# Fitting an antibody to a fungal FK506-binding protein

The target is FK506-binding protein 1, a prolyl isomerase from Cryptococcus neoformans var. grubii serotype A. The site is a hydrophobic pocket lined with aromatic rings, bordered by a charged rim and a proline-rich loop.

Target sequence: MGVTVENISAGDGKTFPQPGDNVTIHYVGTLLDGSKFDSSRDRGTPFVCRIGQGQVIRGWDEGVPQLSVGQKANLICTPDYAYGARGFPPVIPPNSTLKFEVELLKVN

Starting antibody Fv: VH: QVQLVQSGAEVKKPGSSVKVSCKASGGIFKFSYIHWVRQAPGQGLEWMGIIILILDKIYYNQRFKGRVTITADESTSTAYMELSSLRSEDTAVYYCARVERNILTRTLTMVWGQGTLVTVSS VL: DIVMTQTPLSLSVTPGQPASISCRSSQSLLDEDEASYLHWYLQKPGQSPQLLIYEDSNRASGVPDRFSGSGSGTDFTLKISRVEAEDVGVYYCMQGTWYGSTFGQGTKLEIK

Binder residues carry H: for the heavy chain or L: for the light chain, numbered sequentially along each, while target residues have no prefix. All structures and binding outcomes here are predictions, with no experimental measurements behind them. Each step modifies the current lead, the best design so far, and its replacements are dropped unless noted.

## The pocket entrance and the proline-rich loop

Step 1 changes H:isoleucine 103 to tryptophan, H:arginine 106 to lysine and L:aspartate 56 to glutamine. Both heavy-chain residues touch Tyr83 and Phe88, while L:Asp56 forms a salt bridge with Arg86. After these replacements, the binder is predicted to bind slightly more loosely. The tryptophan reaches Asp38 and Val91 but loses a backbone hydrogen bond to Tyr83, and the salt bridge disappears. These polar losses may outweigh the added surface.

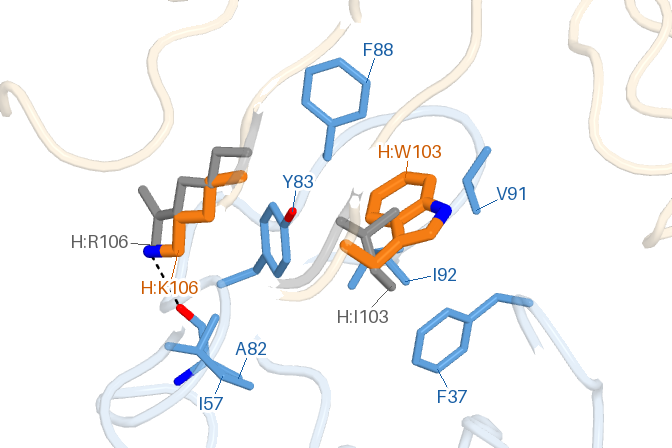
H:isoleucine 103 to tryptophan and H:arginine 106 to lysine near Tyr83 and Phe88, with old side chains gray, new ones orange and target residues blue. Each close-up shows one of several predicted models, with close polar atoms joined by dashes; only those that persist from model to model count as bonds in the text.

Step 2 changes H:arginine 101 to leucine and L:tryptophan 98 to methionine. The arginine rests on Phe88, and the tryptophan spans Pro90 to Pro93. This variant is a stronger predicted binder and becomes the current lead. Leucine keeps the Phe88 contact, while methionine lies along Pro89, Pro90, Pro93 and Pro94. Removing a charge and adding a flexible nonpolar chain could each suit this greasy loop.

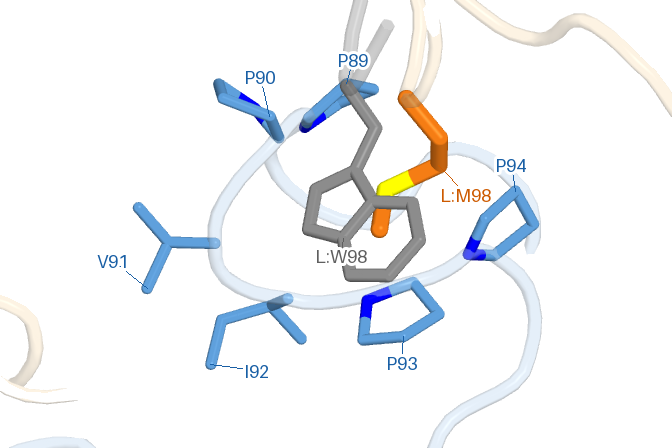
L:tryptophan 98 to methionine beside the loop from Pro89 to Pro94.

Step 3 changes H:isoleucine 28 to glutamine, H:isoleucine 103 to tyrosine and L:serine 36 to tyrosine. H:Ile28 touches Arg43, H:Ile103 sits among Phe37, Tyr83 and Ile92, and the L:Ser36 backbone bonds to Arg86. With this set included, the binder is expected to underperform the current lead. Glutamine adds a hydrogen bond to the Arg43 backbone and H:Tyr103 reaches further, so the new contacts do not explain the decline.

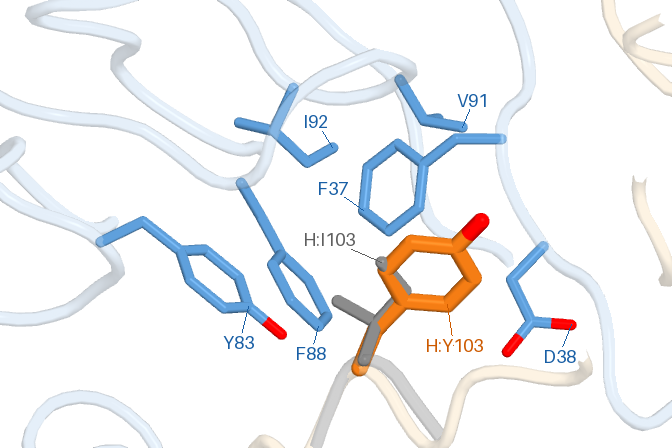
H:isoleucine 103 to tyrosine among Phe37, Tyr83 and Ile92.

## The pocket floor

Step 4 changes H:leucine 104 to tyrosine, L:alanine 35 to methionine and L:serine 36 to arginine. The leucine, in the third heavy-chain binding loop, nestles against Tyr27, Trp60 and Phe100 and bonds backbone to backbone with Ile57. Both light-chain residues meet Arg86. The modelled interface afterward is far less stable. Tyrosine leaves those deep contacts, meeting Cys49 and Gln55, and the antibody shifts on the target. The pocket probably cannot accommodate the longer, polar-tipped ring.

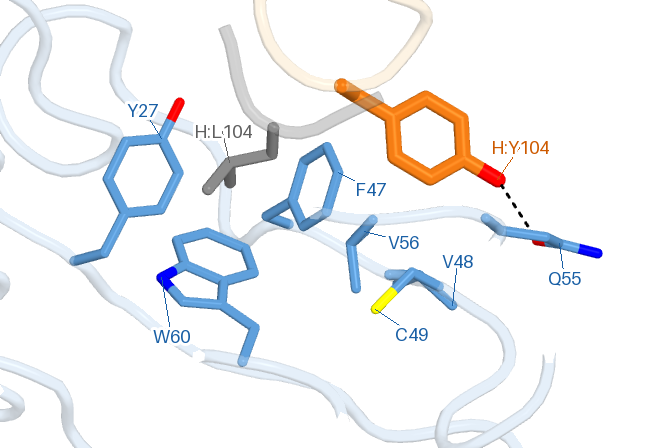
H:leucine 104 to tyrosine, with Tyr27, Phe47, Gln55 and Trp60.

## Around the rim

Step 5 changes H:phenylalanine 31 to tyrosine, H:leucine 101 to tyrosine and L:methionine 98 to phenylalanine. H:Phe31 lies on Asp38, Asp42 and Arg43, the leucine on Phe88, and the methionine on the prolines. After these replacements, the binder is predicted to hold more loosely. H:Tyr31 bonds to Asp42 and L:Phe98 adds Val91 and Ile92, but H:Ile50 and H:Ile52 lose loop contacts. The added rings may crowd that loop.

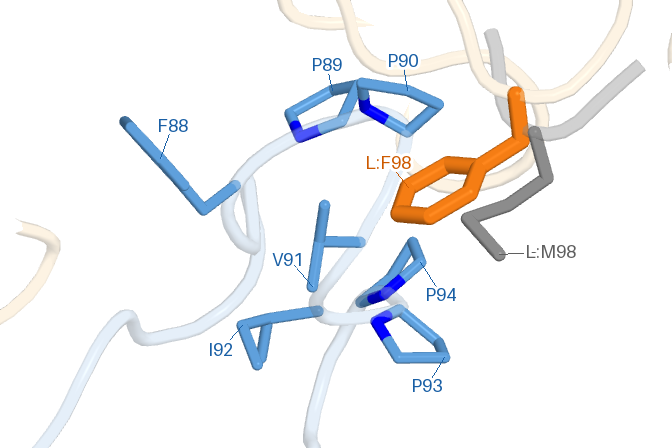
L:methionine 98 to phenylalanine beside Phe88 through Pro94.

Step 6 changes H:isoleucine 54 to leucine and L:glutamate 55 to methionine. The isoleucine touches Lys36 and Phe37, and the glutamate touches Phe88. This variant is computed to be a weaker binder than the current lead. Both keep their partners and leucine gains Asp38, while H:Phe31 loses it. Different branching may disturb neighboring packing.

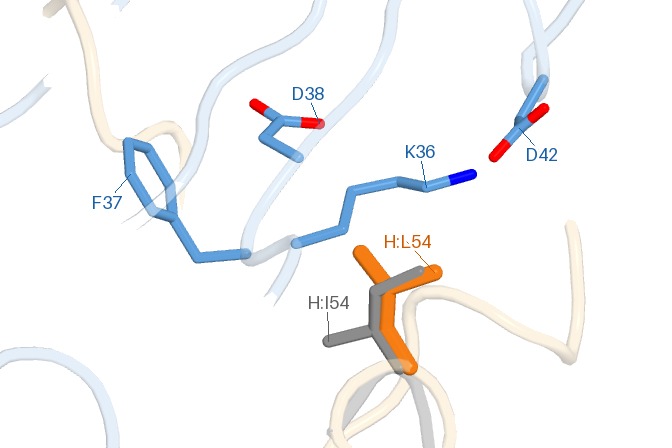
H:isoleucine 54 to leucine near Lys36, Phe37 and Asp38.

Step 7 changes H:phenylalanine 31 to tyrosine and H:arginine 106 to glycine. The phenylalanine lies on the charged rim, and the arginine on Ile57 and Tyr83. With this pair included, the binder is expected to track the current lead closely. Tyrosine bonds to Asp42, and the glycine backbone to Tyr83. Either the arginine side chain contributes little or the replacements offset each other.

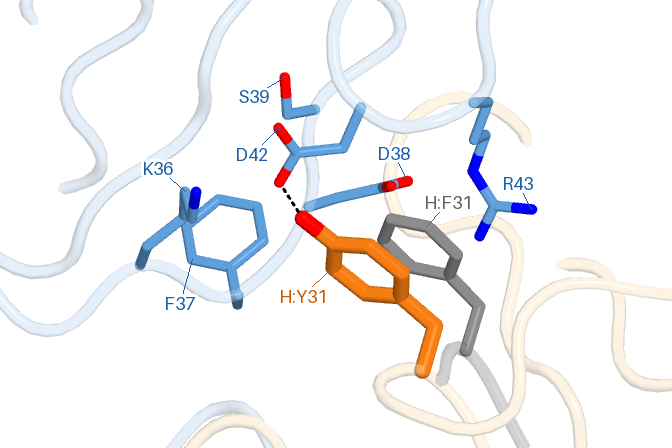
H:phenylalanine 31 to tyrosine near Phe37, Asp38 and Asp42.

Step 8 changes H:isoleucine 54 to tryptophan, H:leucine 108 to isoleucine and L:serine 36 to glutamate. Their existing partners include Phe37, Phe88 and Arg86, respectively. The predicted interface afterward is less stable. Tryptophan bonds to the Phe37 backbone, but H:Ile108 has no lasting contact and H:Ile28 leaves Arg43. Lost packing plausibly costs more than the bond returns.

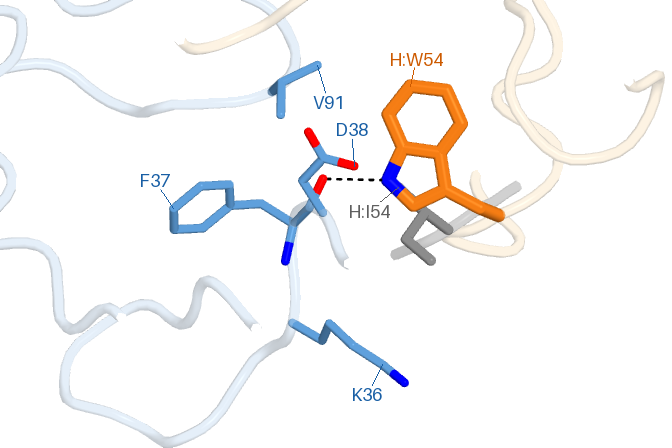
H:isoleucine 54 to tryptophan near Lys36, Phe37 and Val91.

Step 9 changes H:phenylalanine 31 to tyrosine, H:tyrosine 33 to isoleucine and H:arginine 106 to leucine. H:Phe31 covers the charged rim, H:Tyr33 touches Phe88 and Val91, and H:Arg106 touches Ile57 and Tyr83. After these replacements, the prediction is for looser binding, though with some doubt. H:Tyr31 bonds to Ser39 and Asp42, H:Ile33 meets Pro90, and H:Leu106 meets Tyr83 and Phe88. No clear cause emerges.

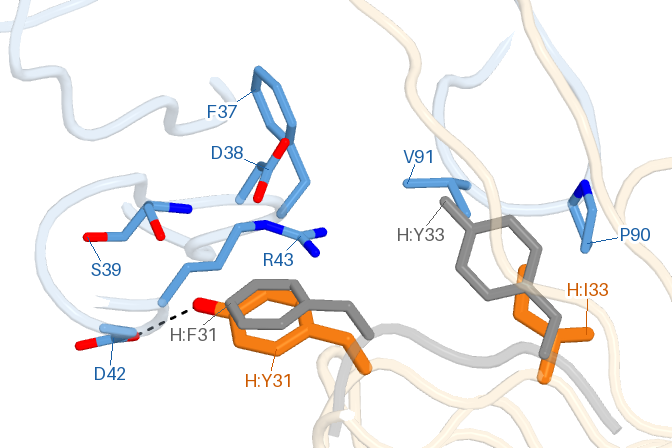
H:phenylalanine 31 to tyrosine and H:tyrosine 33 to isoleucine, with Ser39, Asp42 and Pro90.

Step 10 changes H:phenylalanine 31 to tyrosine and L:serine 36 to alanine, at residues touching the charged rim and Arg86, respectively. This variant is a weaker predicted binder than the current lead. Alanine preserves the backbone bond to Arg86. Tyrosine bonds to Ser39 and Asp42 but leaves Arg43, and packing on Phe37 and Val91 thins elsewhere. Extra hydrogen bonds evidently do not guarantee a gain.

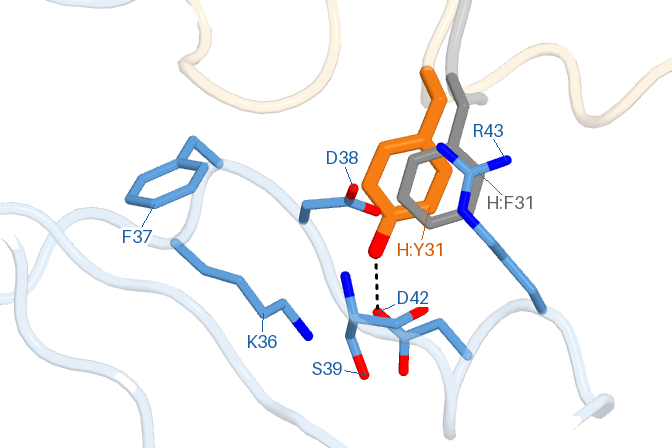
H:phenylalanine 31 to tyrosine beside Ser39, Asp42 and Arg43.

## The pocket lining and its neighbors

Step 11 changes H:tyrosine 33 to asparagine, H:leucine 104 to isoleucine and L:serine 36 to alanine. The tyrosine touches Phe88 and Val91, the leucine fills the pocket, and the serine backbone bonds to Arg86. With this set included, the binder is expected to outbind the current lead, and all three are kept. Asparagine meets Pro90, isoleucine retains the aromatic lining and Ile57 bond, and alanine retains the Arg86 bond. H:Leu101 gains Val91 and H:Ile103 gains Phe88, perhaps using space the tyrosine vacates, although no replacement can be credited alone.

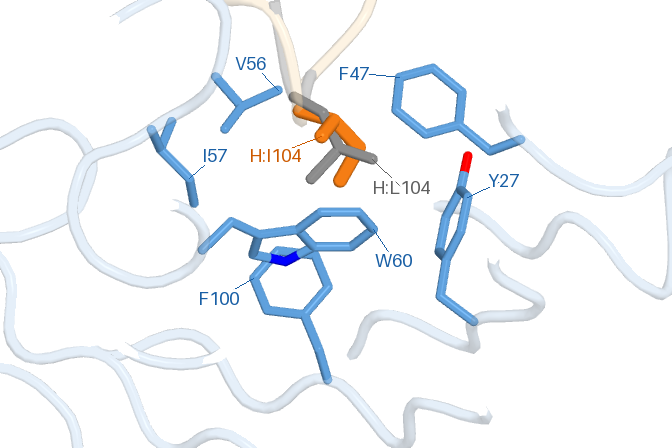
H:leucine 104 to isoleucine among Tyr27, Phe47, Trp60 and Phe100.

Step 12 changes H:isoleucine 28 to glutamine, H:asparagine 33 to valine and H:isoleucine 104 to methionine. These touch Arg43, Pro90 and the pocket lining, respectively. The computed interface afterward is less stable. Glutamine and valine keep their partners, but methionine loses Val56 and the Ile57 backbone bond. An unbranched chain may seat less well here.

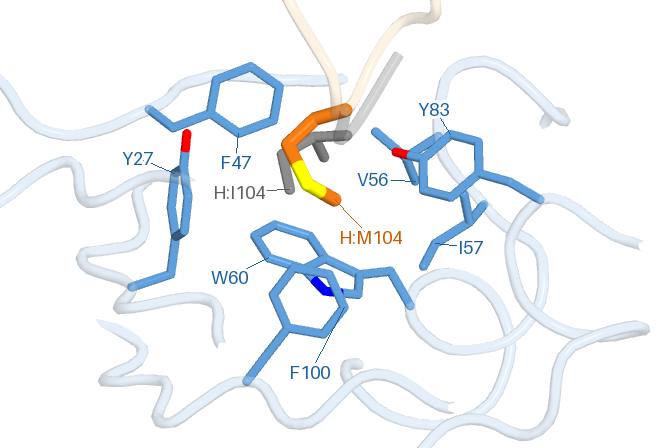
H:isoleucine 104 to methionine near Val56, Ile57 and Trp60.

Step 13 changes H:phenylalanine 31 to tyrosine and H:isoleucine 54 to valine. The former touches Asp38, Asp42 and Arg43, and the latter Phe37. After these replacements, the binder is predicted to bind slightly tighter, and both carry forward. Tyrosine keeps those partners, adds Phe37 and bonds to Asp42, while valine still reaches Phe37. Given its mixed history, the tyrosine's value probably depends on its neighbors.

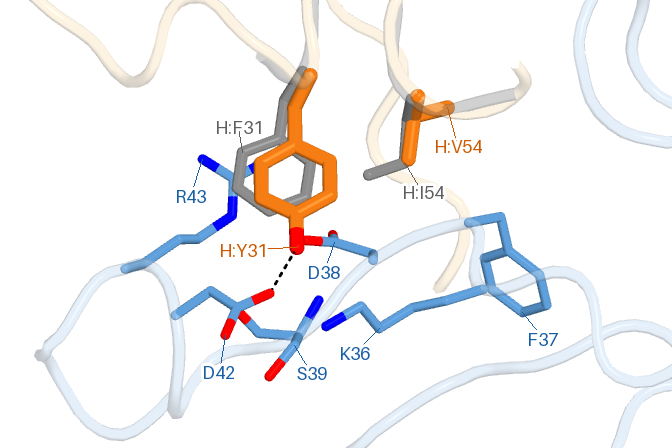
H:phenylalanine 31 to tyrosine and H:isoleucine 54 to valine near Phe37 and Asp42.

Step 14 changes H:isoleucine 103 to valine and L:alanine 35 to glutamate. The isoleucine touches Phe37, Tyr83, Phe88 and Ile92, and the alanine touches Arg86. This variant is modelled as a weaker binder than the current lead. Valine loses Phe88, while glutamate forms a salt bridge with Arg86. Charged groups must shed water to pair, so the bridge may not repay the lost packing.

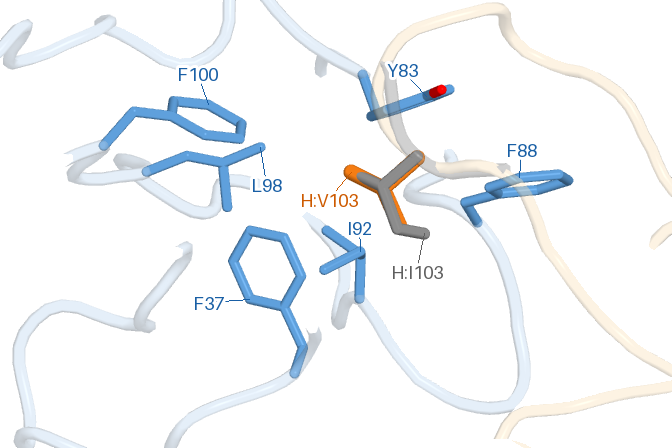
H:isoleucine 103 to valine among Phe37, Tyr83, Phe88 and Ile92.

## The flanking loops and the cavity

Step 15 changes H:arginine 106 to glycine and H:leucine 108 to arginine. The arginine now bonds to the Gly54 and Val56 backbones and touches Ile57 and Tyr83, while the leucine only grazes Phe88. With this pair included, the binder is expected to match the current lead, which stays. Glycine keeps just a backbone bond to Tyr83, and H:Arg108 bonds to the Pro89 backbone, possibly compensating.

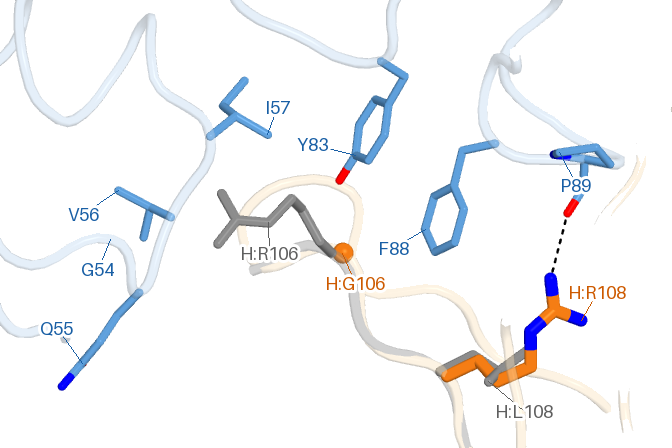
H:arginine 106 to glycine and H:leucine 108 to arginine, with Gly54, Tyr83 and Pro89.

Step 16 changes H:isoleucine 28 to threonine and H:leucine 55 to tyrosine. The old residues touch Arg43 and Val91, respectively. The predicted interface afterward is slightly more stable, and this becomes the current lead. Threonine stays on Arg43, while tyrosine spans Ser35, Phe37 and Val91 and bonds to the Val91 backbone. Bridging rim and loop may explain the gain.

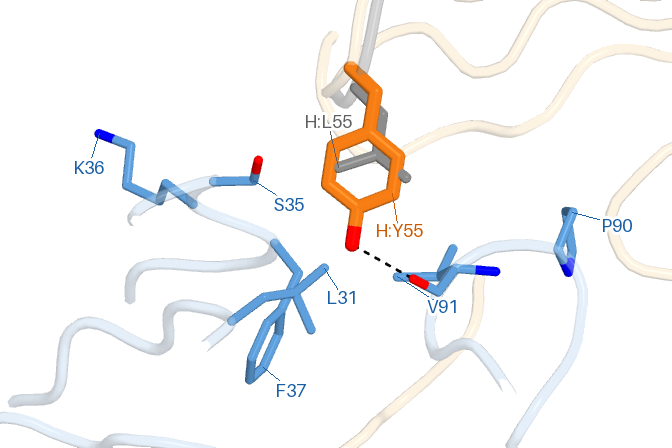
H:leucine 55 to tyrosine among Ser35, Phe37 and Val91.

Step 17 changes H:isoleucine 104 to methionine and L:leucine 30 to lysine. The isoleucine fills the pocket, and the leucine rests against Arg86. After these replacements, the binder is predicted to bind far more loosely. Methionine again loses Val56, though the Ile57 bond survives, and lysine puts a positive charge beside Arg86. Repulsion likely compounds a poorer pocket fit.

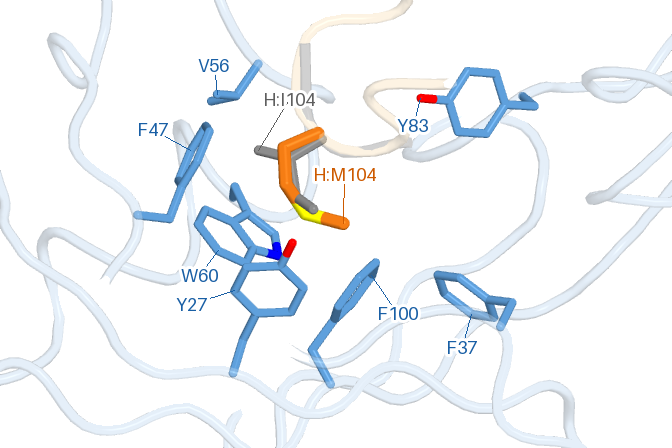
H:isoleucine 104 to methionine among Tyr27, Val56, Trp60 and Phe100.

## The whole interface

The best design overall combines steps 2, 11, 13 and 16. It is predicted to bind far better than the starting antibody, with a confidently modelled interface.

Final sequence: VH: QVQLVQSGAEVKKPGSSVKVSCKASGGTFKYSNIHWVRQAPGQGLEWMGIIILVYDKIYYNQRFKGRVTITADESTSTAYMELSSLRSEDTAVYYCARVELNIITRTLTMVWGQGTLVTVSS VL: DIVMTQTPLSLSVTPGQPASISCRSSQSLLDEDEAAYLHWYLQKPGQSPQLLIYEDSNRASGVPDRFSGSGSGTDFTLKISRVEAEDVGVYYCMQGTMYGSTFGQGTKLEIK

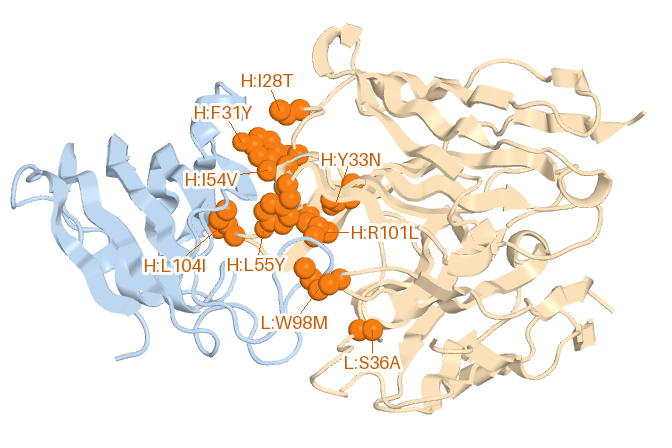
The final complex, with the target pale blue, the binder pale orange and side chains that differ from the start as orange spheres.

At the center, the predictions favor branched aliphatic side chains: H:Ile104 in the aromatic pocket and H:Ile103 at its entrance, with backbone bonds to Ile57 and Tyr83. Along the proline-rich loop they favor nonpolar H:Leu101 and L:Met98 alongside compact H:Asn33. Around Phe37 they modestly favor small H:Val54 with H:Tyr31 and H:Tyr55, whose rings pack while their hydroxyls can hydrogen-bond. At Arg86 they favor keeping nonpolar L:Leu30 and acidic L:Asp56.

Because replacements come in groups, these preferences remain inferences. The predictions argue against tyrosine or methionine at H:104, aromatic rings or the shorter valine at H:103, leucine or tryptophan at H:54, and positive charge near Arg86. They favor new polar contacts mainly where the hydrophobic fit around the pocket is preserved.